# A helical minibinder against a tautomerase family protein

The starting design was a 73-residue minibinder that laid its second helix across a tautomerase family protein from Oscillospiraceae, with its first and third helices touching at the margins. Every complex described here was modelled, so structures and binding outcomes alike are predictions rather than measurements.

Target sequence: MPIITVSYEKGQFTGDGQALLHGVREALTAAFSLPPDDVFTLLRVYEPEYVRFPKGQETSILVEVSCFSGRSAEQKERFFQLAARAVTDVGGDAEHMLAVVHDITMENWGVWGGQSAKKAFAPK

Starting design: NPNRDDDPEYIRRALAEIRRMARALSQDPNPSDAAREAFELAMFDFGWHLRQRGAESPEINAELARLERQASQ

Predicted complex (target, then binder):
Amino acid sequence: MPIITVSYEKGQFTGDGQALLHGVREALTAAFSLPPDDVFTLLRVYEPEYVRFPKGQETSILVEVSCFSGRSAEQKERFFQLAARAVTDVGGDAEHMLAVVHDITMENWGVWGGQSAKKAFAPK
Amino acid sequence: NPNRDDDPEYIRRALAEIRRMARALSQDPNPSDAAREAFELAMFDFGWHLRQRGAESPEINAELARLERQASQ
């Protein structure tokens, strides 16, 4: 159950933010072999006064993924490549996409009324 | 909407992969940490899908318990 957050500055990326979010979700689910509806997606569009990207990279798109640990480097590399393509496909600047995958171990996930995912999925 | 959102092709594919991993772990006298972690991830993704989509069953739960035992040496 990965969580995708896509962030950019309003006015710098001027394409369709929902199309971008959809394309990044498709990139992740293809790379990680997951159903698209098993993924949480969040779009964060910052007003200029609330964000500062590195100088010369104001068109940046930040893609963050939080997911269970255990995916291979090859799977993550495939995601980065497909996400960059998704950015380009909607008129974004893939050269200034930064994608980060946070591997989070099972005990750090709270599910279903506050259960540890590690305990909730323990063998019967 | 979680009803009707289960994915039968994903369920078949995921379960086949979990079976493959469990067999590989049972046949390896010294499995790598990476191999164990990959198995745990597959079990978690599958279990989450089943519960979120209302697709849990006693039959699937028994199969998953068997595969967990098989993967443990």
């Amino acid at each position: 159950m990965p969580i995708i957050t896509v962030s950019y500055e309003k006015g710098q990326f001027t394409g369709d933010g929902q199309a971008l979010l959809h394309g990044v979700r498709e990139a992740l689910t293809a790379a990680f072999s997951l159903p698209p509806d098993d993924v949480f997606t969040l779009l964060r569009v910052y007003e200029p006064e609330y964000v500062r990207f590195p100088k010369g990279q104001e068109t940046s798109i930040l893609v963050e993924v939080s997911c269970f640990s255990g995916r291979s480097a090859e799977q993550k590399e495939r995601f980065f490549q497909l996400a960059a393509r998704a950015v380009t496909d909607v008129g974004g600047d893939a050269e200034h996409m930064l994608a980060v995958v946070h591997d989070i171990t099972m005990e750090n996930w709270g599910v279903w009324g506050g259960q540890s995912a590690k305990k909730a999925f323990a063998p019967k | 909407n979680p009803n009707r959102d289960d994915d039968p092709e994903y369920i078949r594919r995921a379960l086949a992969e979990i079976r493959r991993m469990a067999r590989a772990l049972s046949q390896d006298p010294n499995p790598s940490d990476a191999a164990r972690e990959a198995f745990e991830l597959a079990m978690f993704d599958f279990g989450w899908h089943l519960r979120q989509r209302g697709a849990e069953s006693p039959e699937i739960n028994a199969e998953l318990a068997r595969l967990e035992r098989q993967a443990s040496q």

On binder helix 2, Leu41 and Phe44 lay against target Phe68, while Trp48 sat among target Met1, Asp38, Phe40, Trp112 and Phe121. Binder Asp45 formed a salt bridge with target Arg71, and binder His49 and Arg53 made polar contacts with target Asp38.

## The N-terminal loop and the middle of helix 2

Round 1 tried D7Y, which was predicted to be very harmful. Asp7, in a binder loop, had only grazed target Pro35, yet with tyrosine there the binder could not be placed reliably. So faint a contact did not explain the loss, and Asp7 stayed.

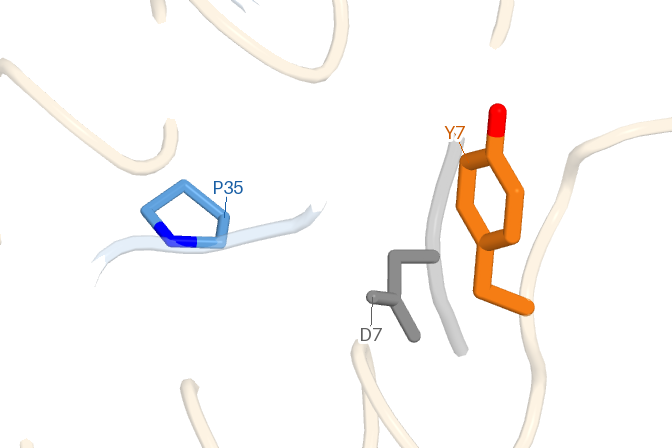
D7Y beside target Pro35, with the old side chain in gray, the new one in orange and target residues in blue. These views use one predicted model apiece and draw its polar contacts as dashes; the discussion ignores those that don't recur across predictions.

With F44D in round 2, predicted affinity decreased sharply. Binder Phe44 had rested against target Phe68, Met106 and Phe121, and the aspartate variant had no dependable binding position. Replacing a large ring with a small charged group probably removed packing and put a carboxylate where little could solvate it. Phe44 was retained.

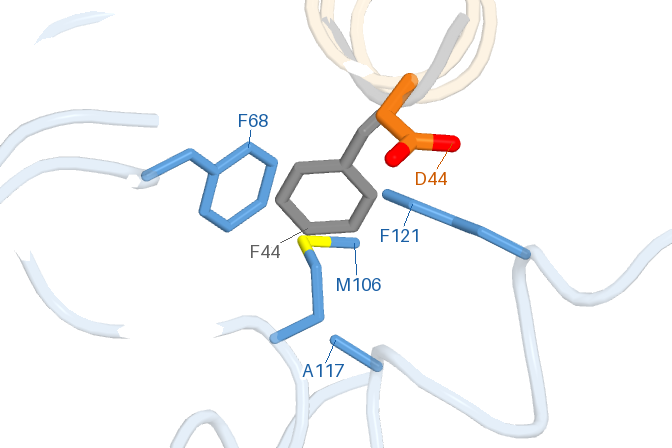
F44D with target Phe68, Met106, Ala117 and Phe121.

## The end of helix 2, near target Asp38 and Trp112

In round 3, R53N was predicted to be harmless, though no help. The arginine had formed a salt bridge with target Asp38 and leaned on target Asp37, hydrogen-bonding to its backbone. The shorter asparagine hardly reached Asp38. Those polar contacts apparently added little, as often happens where water competes for them. The starting design remained the best design so far.

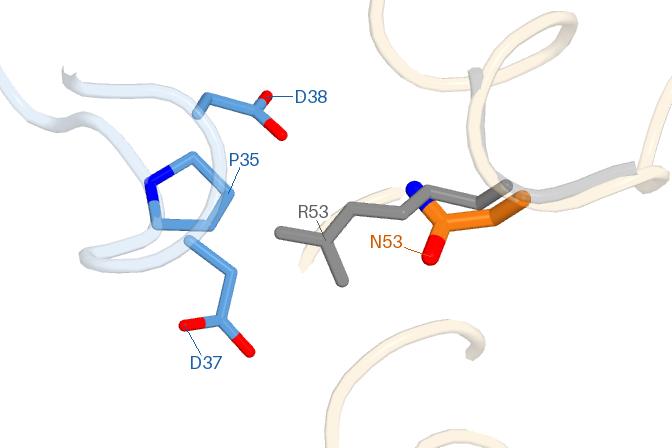
R53N with target Pro35, Asp37 and Asp38.

Round 4 introduced Q52L, and predicted binding was essentially unchanged. Binder Gln52 had hydrogen-bonded to target Trp112, whereas leucine lay against target Asp38. The hydrogen bond seemed dispensable, but the exchange offered no gain and was not kept.

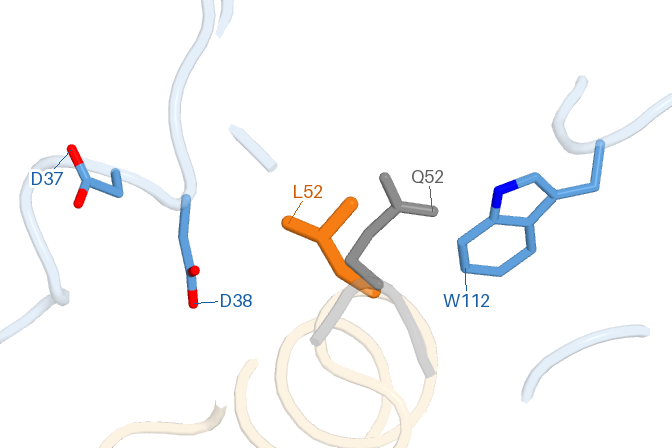
Q52L with target Asp37, Asp38 and Trp112.

R51L, in round 5, was expected to hurt and was dropped. Both side chains touched target Trp112, so the contacts alone did not account for the difference. Arginine's long reach and flat, positive tip may suit an indole ring better than a branched hydrocarbon does.

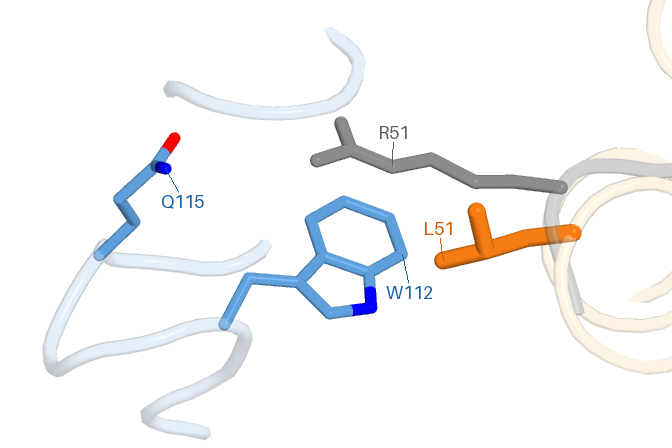
R51L with target Trp112 and Gln115.

## Around target Arg71, Phe68 and Phe121

Round 6 applied D45E/E68L, and predicted affinity increased. Binder Glu45 preserved the salt bridge to target Arg71 but gave up the aspartate's contact with target Leu34. On helix 3, Leu68 met target Pro123 as the glutamate had, and binder Phe44 gained a contact with target Met1. Leucine was plausibly a better partner for a nonpolar proline ring, although this round could not separate the substitutions. Both were carried forward.

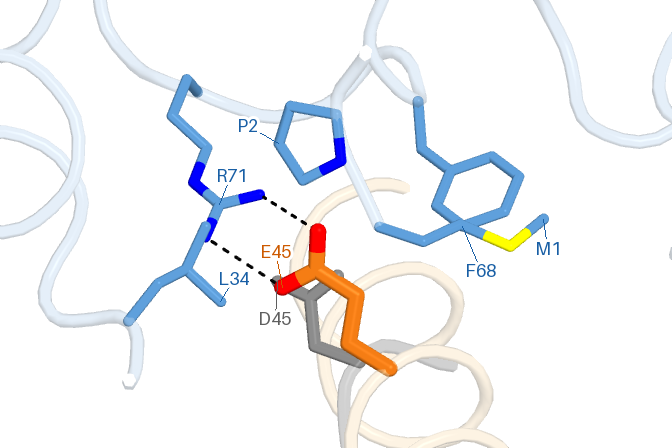
D45E with target Met1, Pro2, Leu34, Phe68 and Arg71.

M43F was predicted to be tolerated, without benefit, in round 7. Methionine and phenylalanine each merely brushed target Phe121, so the added ring seemed to find little to pack against. Met43 was kept.

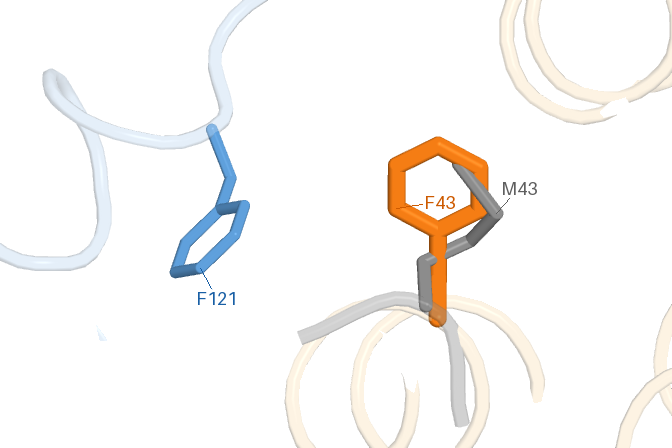
M43F beside target Phe121.

Round 8 tested E45V, and predicted binding was much weaker. Binder Glu45 had paired with target Arg71, and the valine variant gave no trustworthy arrangement of the complex. Short, branched and uncharged, valine cannot form that salt bridge, which suggested that an acid mattered here. The substitution was discarded.

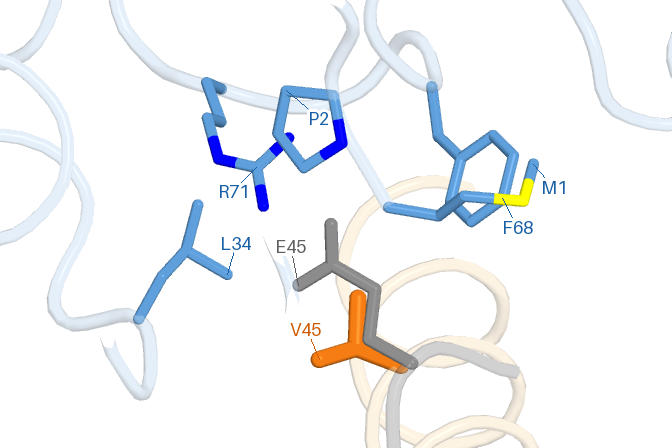
E45V with target Met1, Pro2, Leu34, Phe68 and Arg71.

In round 9, L41A was predicted to be advantageous. Binder Leu41 had touched target Phe68, Gly70 and Arg71, and alanine kept only Phe68. Elsewhere, binder Ala38 reached target Gly70, binder Phe44 reached target Trp112, and binder Leu68 moved from target Pro123 to Phe121. A smaller side chain may have let the helix settle closer to the target. This variant became the best design so far.

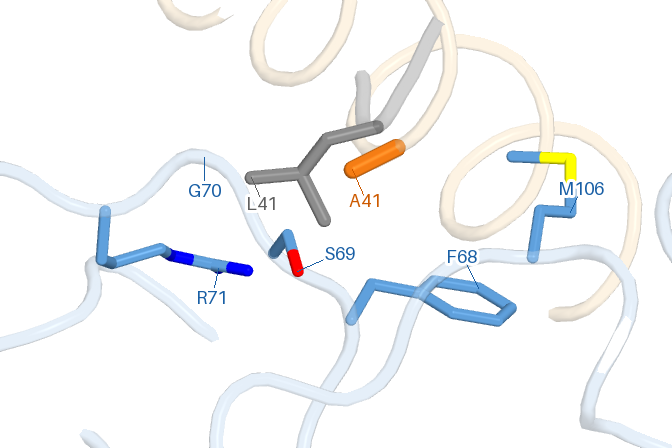
L41A with target Phe68, Ser69, Gly70, Arg71 and Met106.

## Helix 1 at target Pro35

Y10F left predicted affinity about level in round 10. Either ring rested on target Pro35, so the tyrosine hydroxyl appeared to contribute little. The binder kept Tyr10.

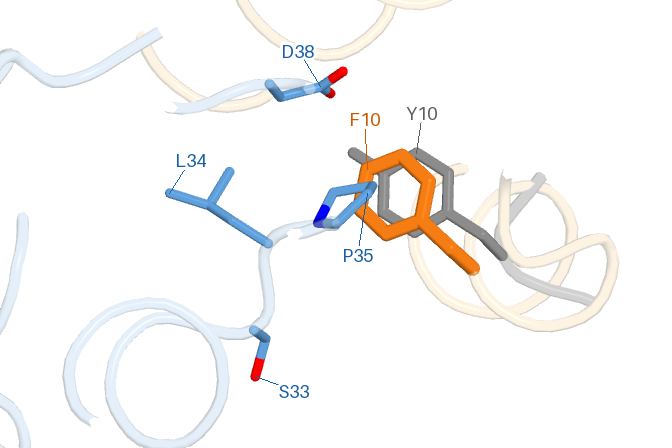
Y10F with target Ser33, Leu34, Pro35 and Asp38.

## Helix 2 along target Phe68 and the adjoining loop

Round 11 made A41I, which was predicted to be damaging. Isoleucine held target Phe68 and added Met106, but binder Glu37, Ala38 and Phe44 lost their respective contacts with target Ser69, Gly70 and Phe121. Since alanine had also outperformed leucine, bulk here probably propped the helix away from the surface. Ala41 stayed.

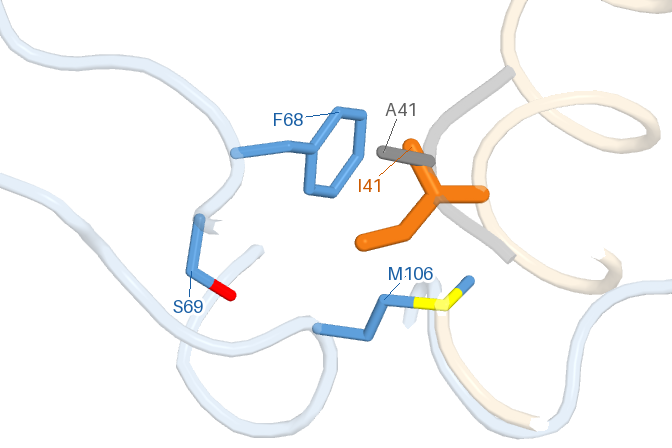
A41I with target Phe68, Ser69 and Met106.

For N3K/F44I in round 12, predicted affinity decreased greatly. Binder Asn3 had touched target Asp37, while lysine found no lasting partner. Binder Phe44 had by now been nestled among target Met1, Phe68, Val111, Trp112, Ala117 and Phe121. Isoleucine reached only target Phe68, Met106 and Phe121, and binder Leu68 lost Phe121. Poorer filling of this pocket was a likely cause, though the lysine could have contributed. Neither substitution was adopted.

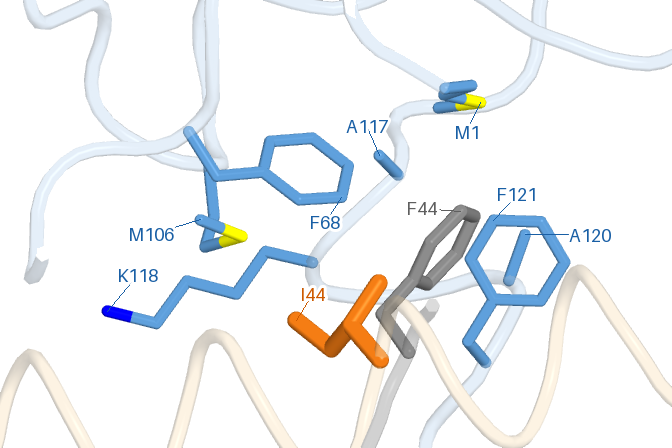
F44I with target residues including Met1, Phe68, Met106, Ala117 and Phe121.

E37N, in round 13, was predicted to be harmless but brought no gain. Asparagine lay against target Ser69 just as glutamate had, suggesting that this contact needed no charge. Glu37 remained in the binder.

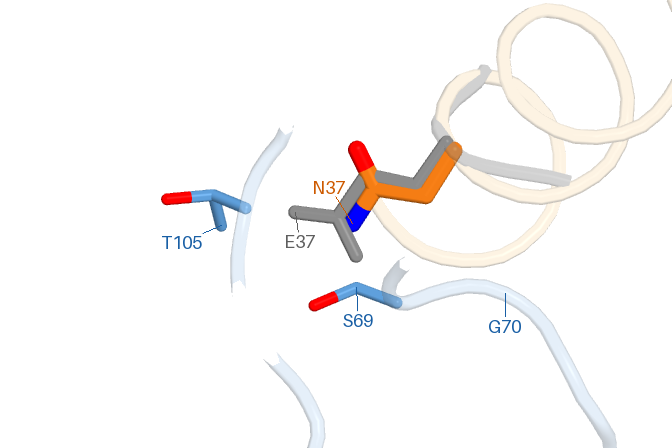
E37N with target Ser69, Gly70 and Thr105.

Round 14 tried the reversion E45D, and predicted binding was about as strong as before. Aspartate maintained the salt bridge with target Arg71 and the contact with Phe68, while adding target Leu34 and a hydrogen bond to the backbone of target Met1. Binder Glu37 also gained a hydrogen bond to target Ser69, and binder Leu68 touched target Pro123. The extra contacts brought no advantage, so Glu45 stayed. Either acid served, hinting that E68L had driven the gain in round 6, although position 41 had changed since then.

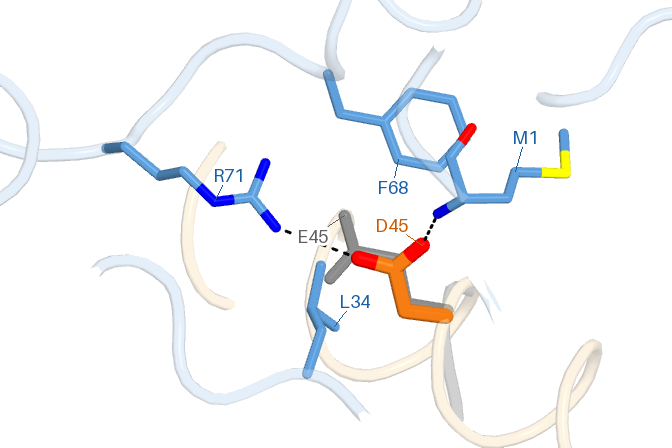
E45D with target Met1, Leu34, Phe68 and Arg71.

In round 15, F44Y/R51K was predicted to be severely damaging. Binder Tyr44 touched target Phe68, Met106 and Phe121 but lacked the phenylalanine's contacts with Met1, Val111, Trp112 and Ala117. Binder Lys51 still met target Trp112, and binder Glu45 gained target Leu34 and a hydrogen bond to the backbone of target Met1. The added hydroxyl may have fitted poorly in a nonpolar pocket. However, replacing Arg51 had been costly in round 5, so either substitution could have been responsible. Both were dropped.

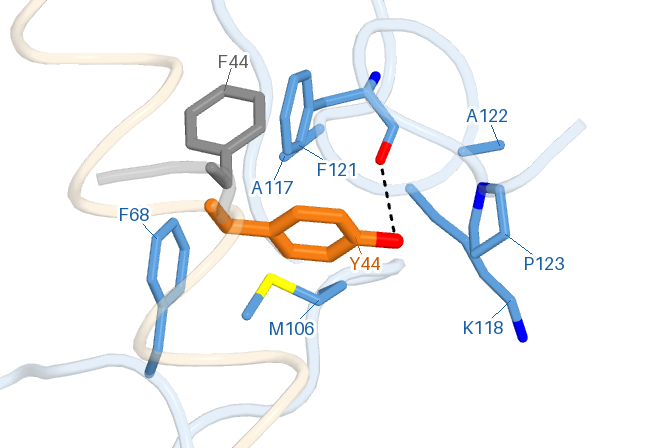
F44Y with target residues including Phe68, Met106, Ala117 and Phe121.

With A34Q in round 16, predicted binding was stronger. Binder Ala34 had scarcely reached target Gly70, whereas the longer glutamine hydrogen-bonded to its backbone. Binder Glu45 also picked up target Leu34, and binder Leu68 regained target Pro123. Glycine leaves its backbone accessible, and an amide there probably helped fasten this end of the helix. The substitution joined the best design so far.

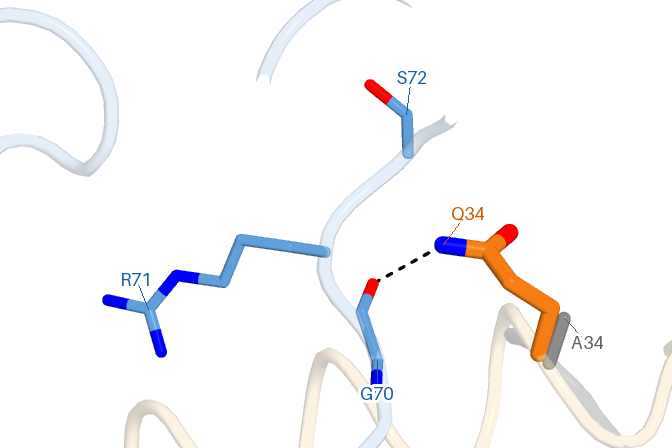
A34Q with target Gly70, Arg71 and Ser72.

Round 17 examined E37D, which was predicted to be tolerated, with no real change. The shorter acid still touched target Ser69. Together with the asparagine result, this suggested some freedom in both length and charge. Glu37 was left in place.

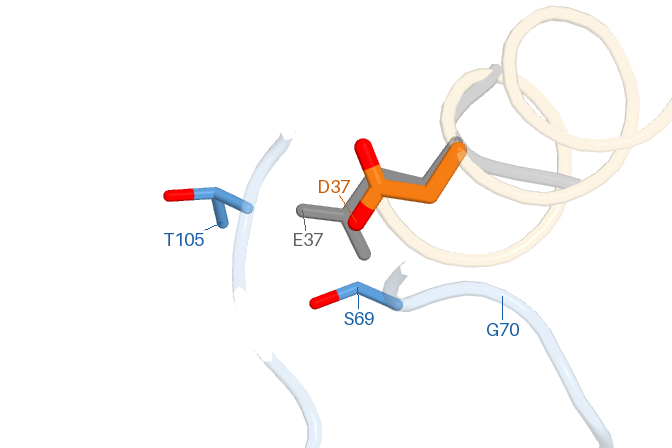
E37D with target Ser69, Gly70 and Thr105.

## The interface as a whole

The best design overall came from round 16 and carried A34Q/L41A/D45E/E68L. Its predicted binding was much stronger than that of the starting design, and its interface was modelled with confidence.

Final design: NPNRDDDPEYIRRALAEIRRMARALSQDPNPSDQAREAFEAAMFEFGWHLRQRGAESPEINAELARLLRQASQ

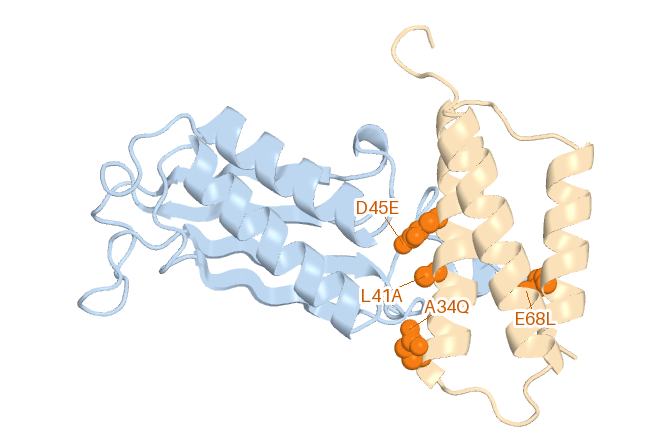
The whole final complex, with the target in pale blue, the binder in pale orange and the side chains changed by A34Q/L41A/D45E/E68L as orange spheres.

The predictions favored a binder whose second helix carried the interface. They preferred phenylalanine at position 44, in the pocket around target Phe68, Trp112 and Phe121, and either acid at 45, facing target Arg71. They also favored a small residue at 41, glutamine at 34 to reach the backbone of target Gly70, and arginine over leucine at 51, against target Trp112. Leucine at 68, beside target Phe121 and Pro123, was supported only as part of a pair. Binder Trp48 and His49 sat in both the starting and final interfaces but were never varied, while binder positions 10, 37, 43, 52 and 53 accepted the alternatives tried.

The predictions argued against bulky aliphatic residues at binder position 41, loss of the acid at 45, aspartate at 44 and, for unclear reasons, tyrosine at 7. Isoleucine and tyrosine at 44 also looked best avoided, though each was tested only alongside another substitution.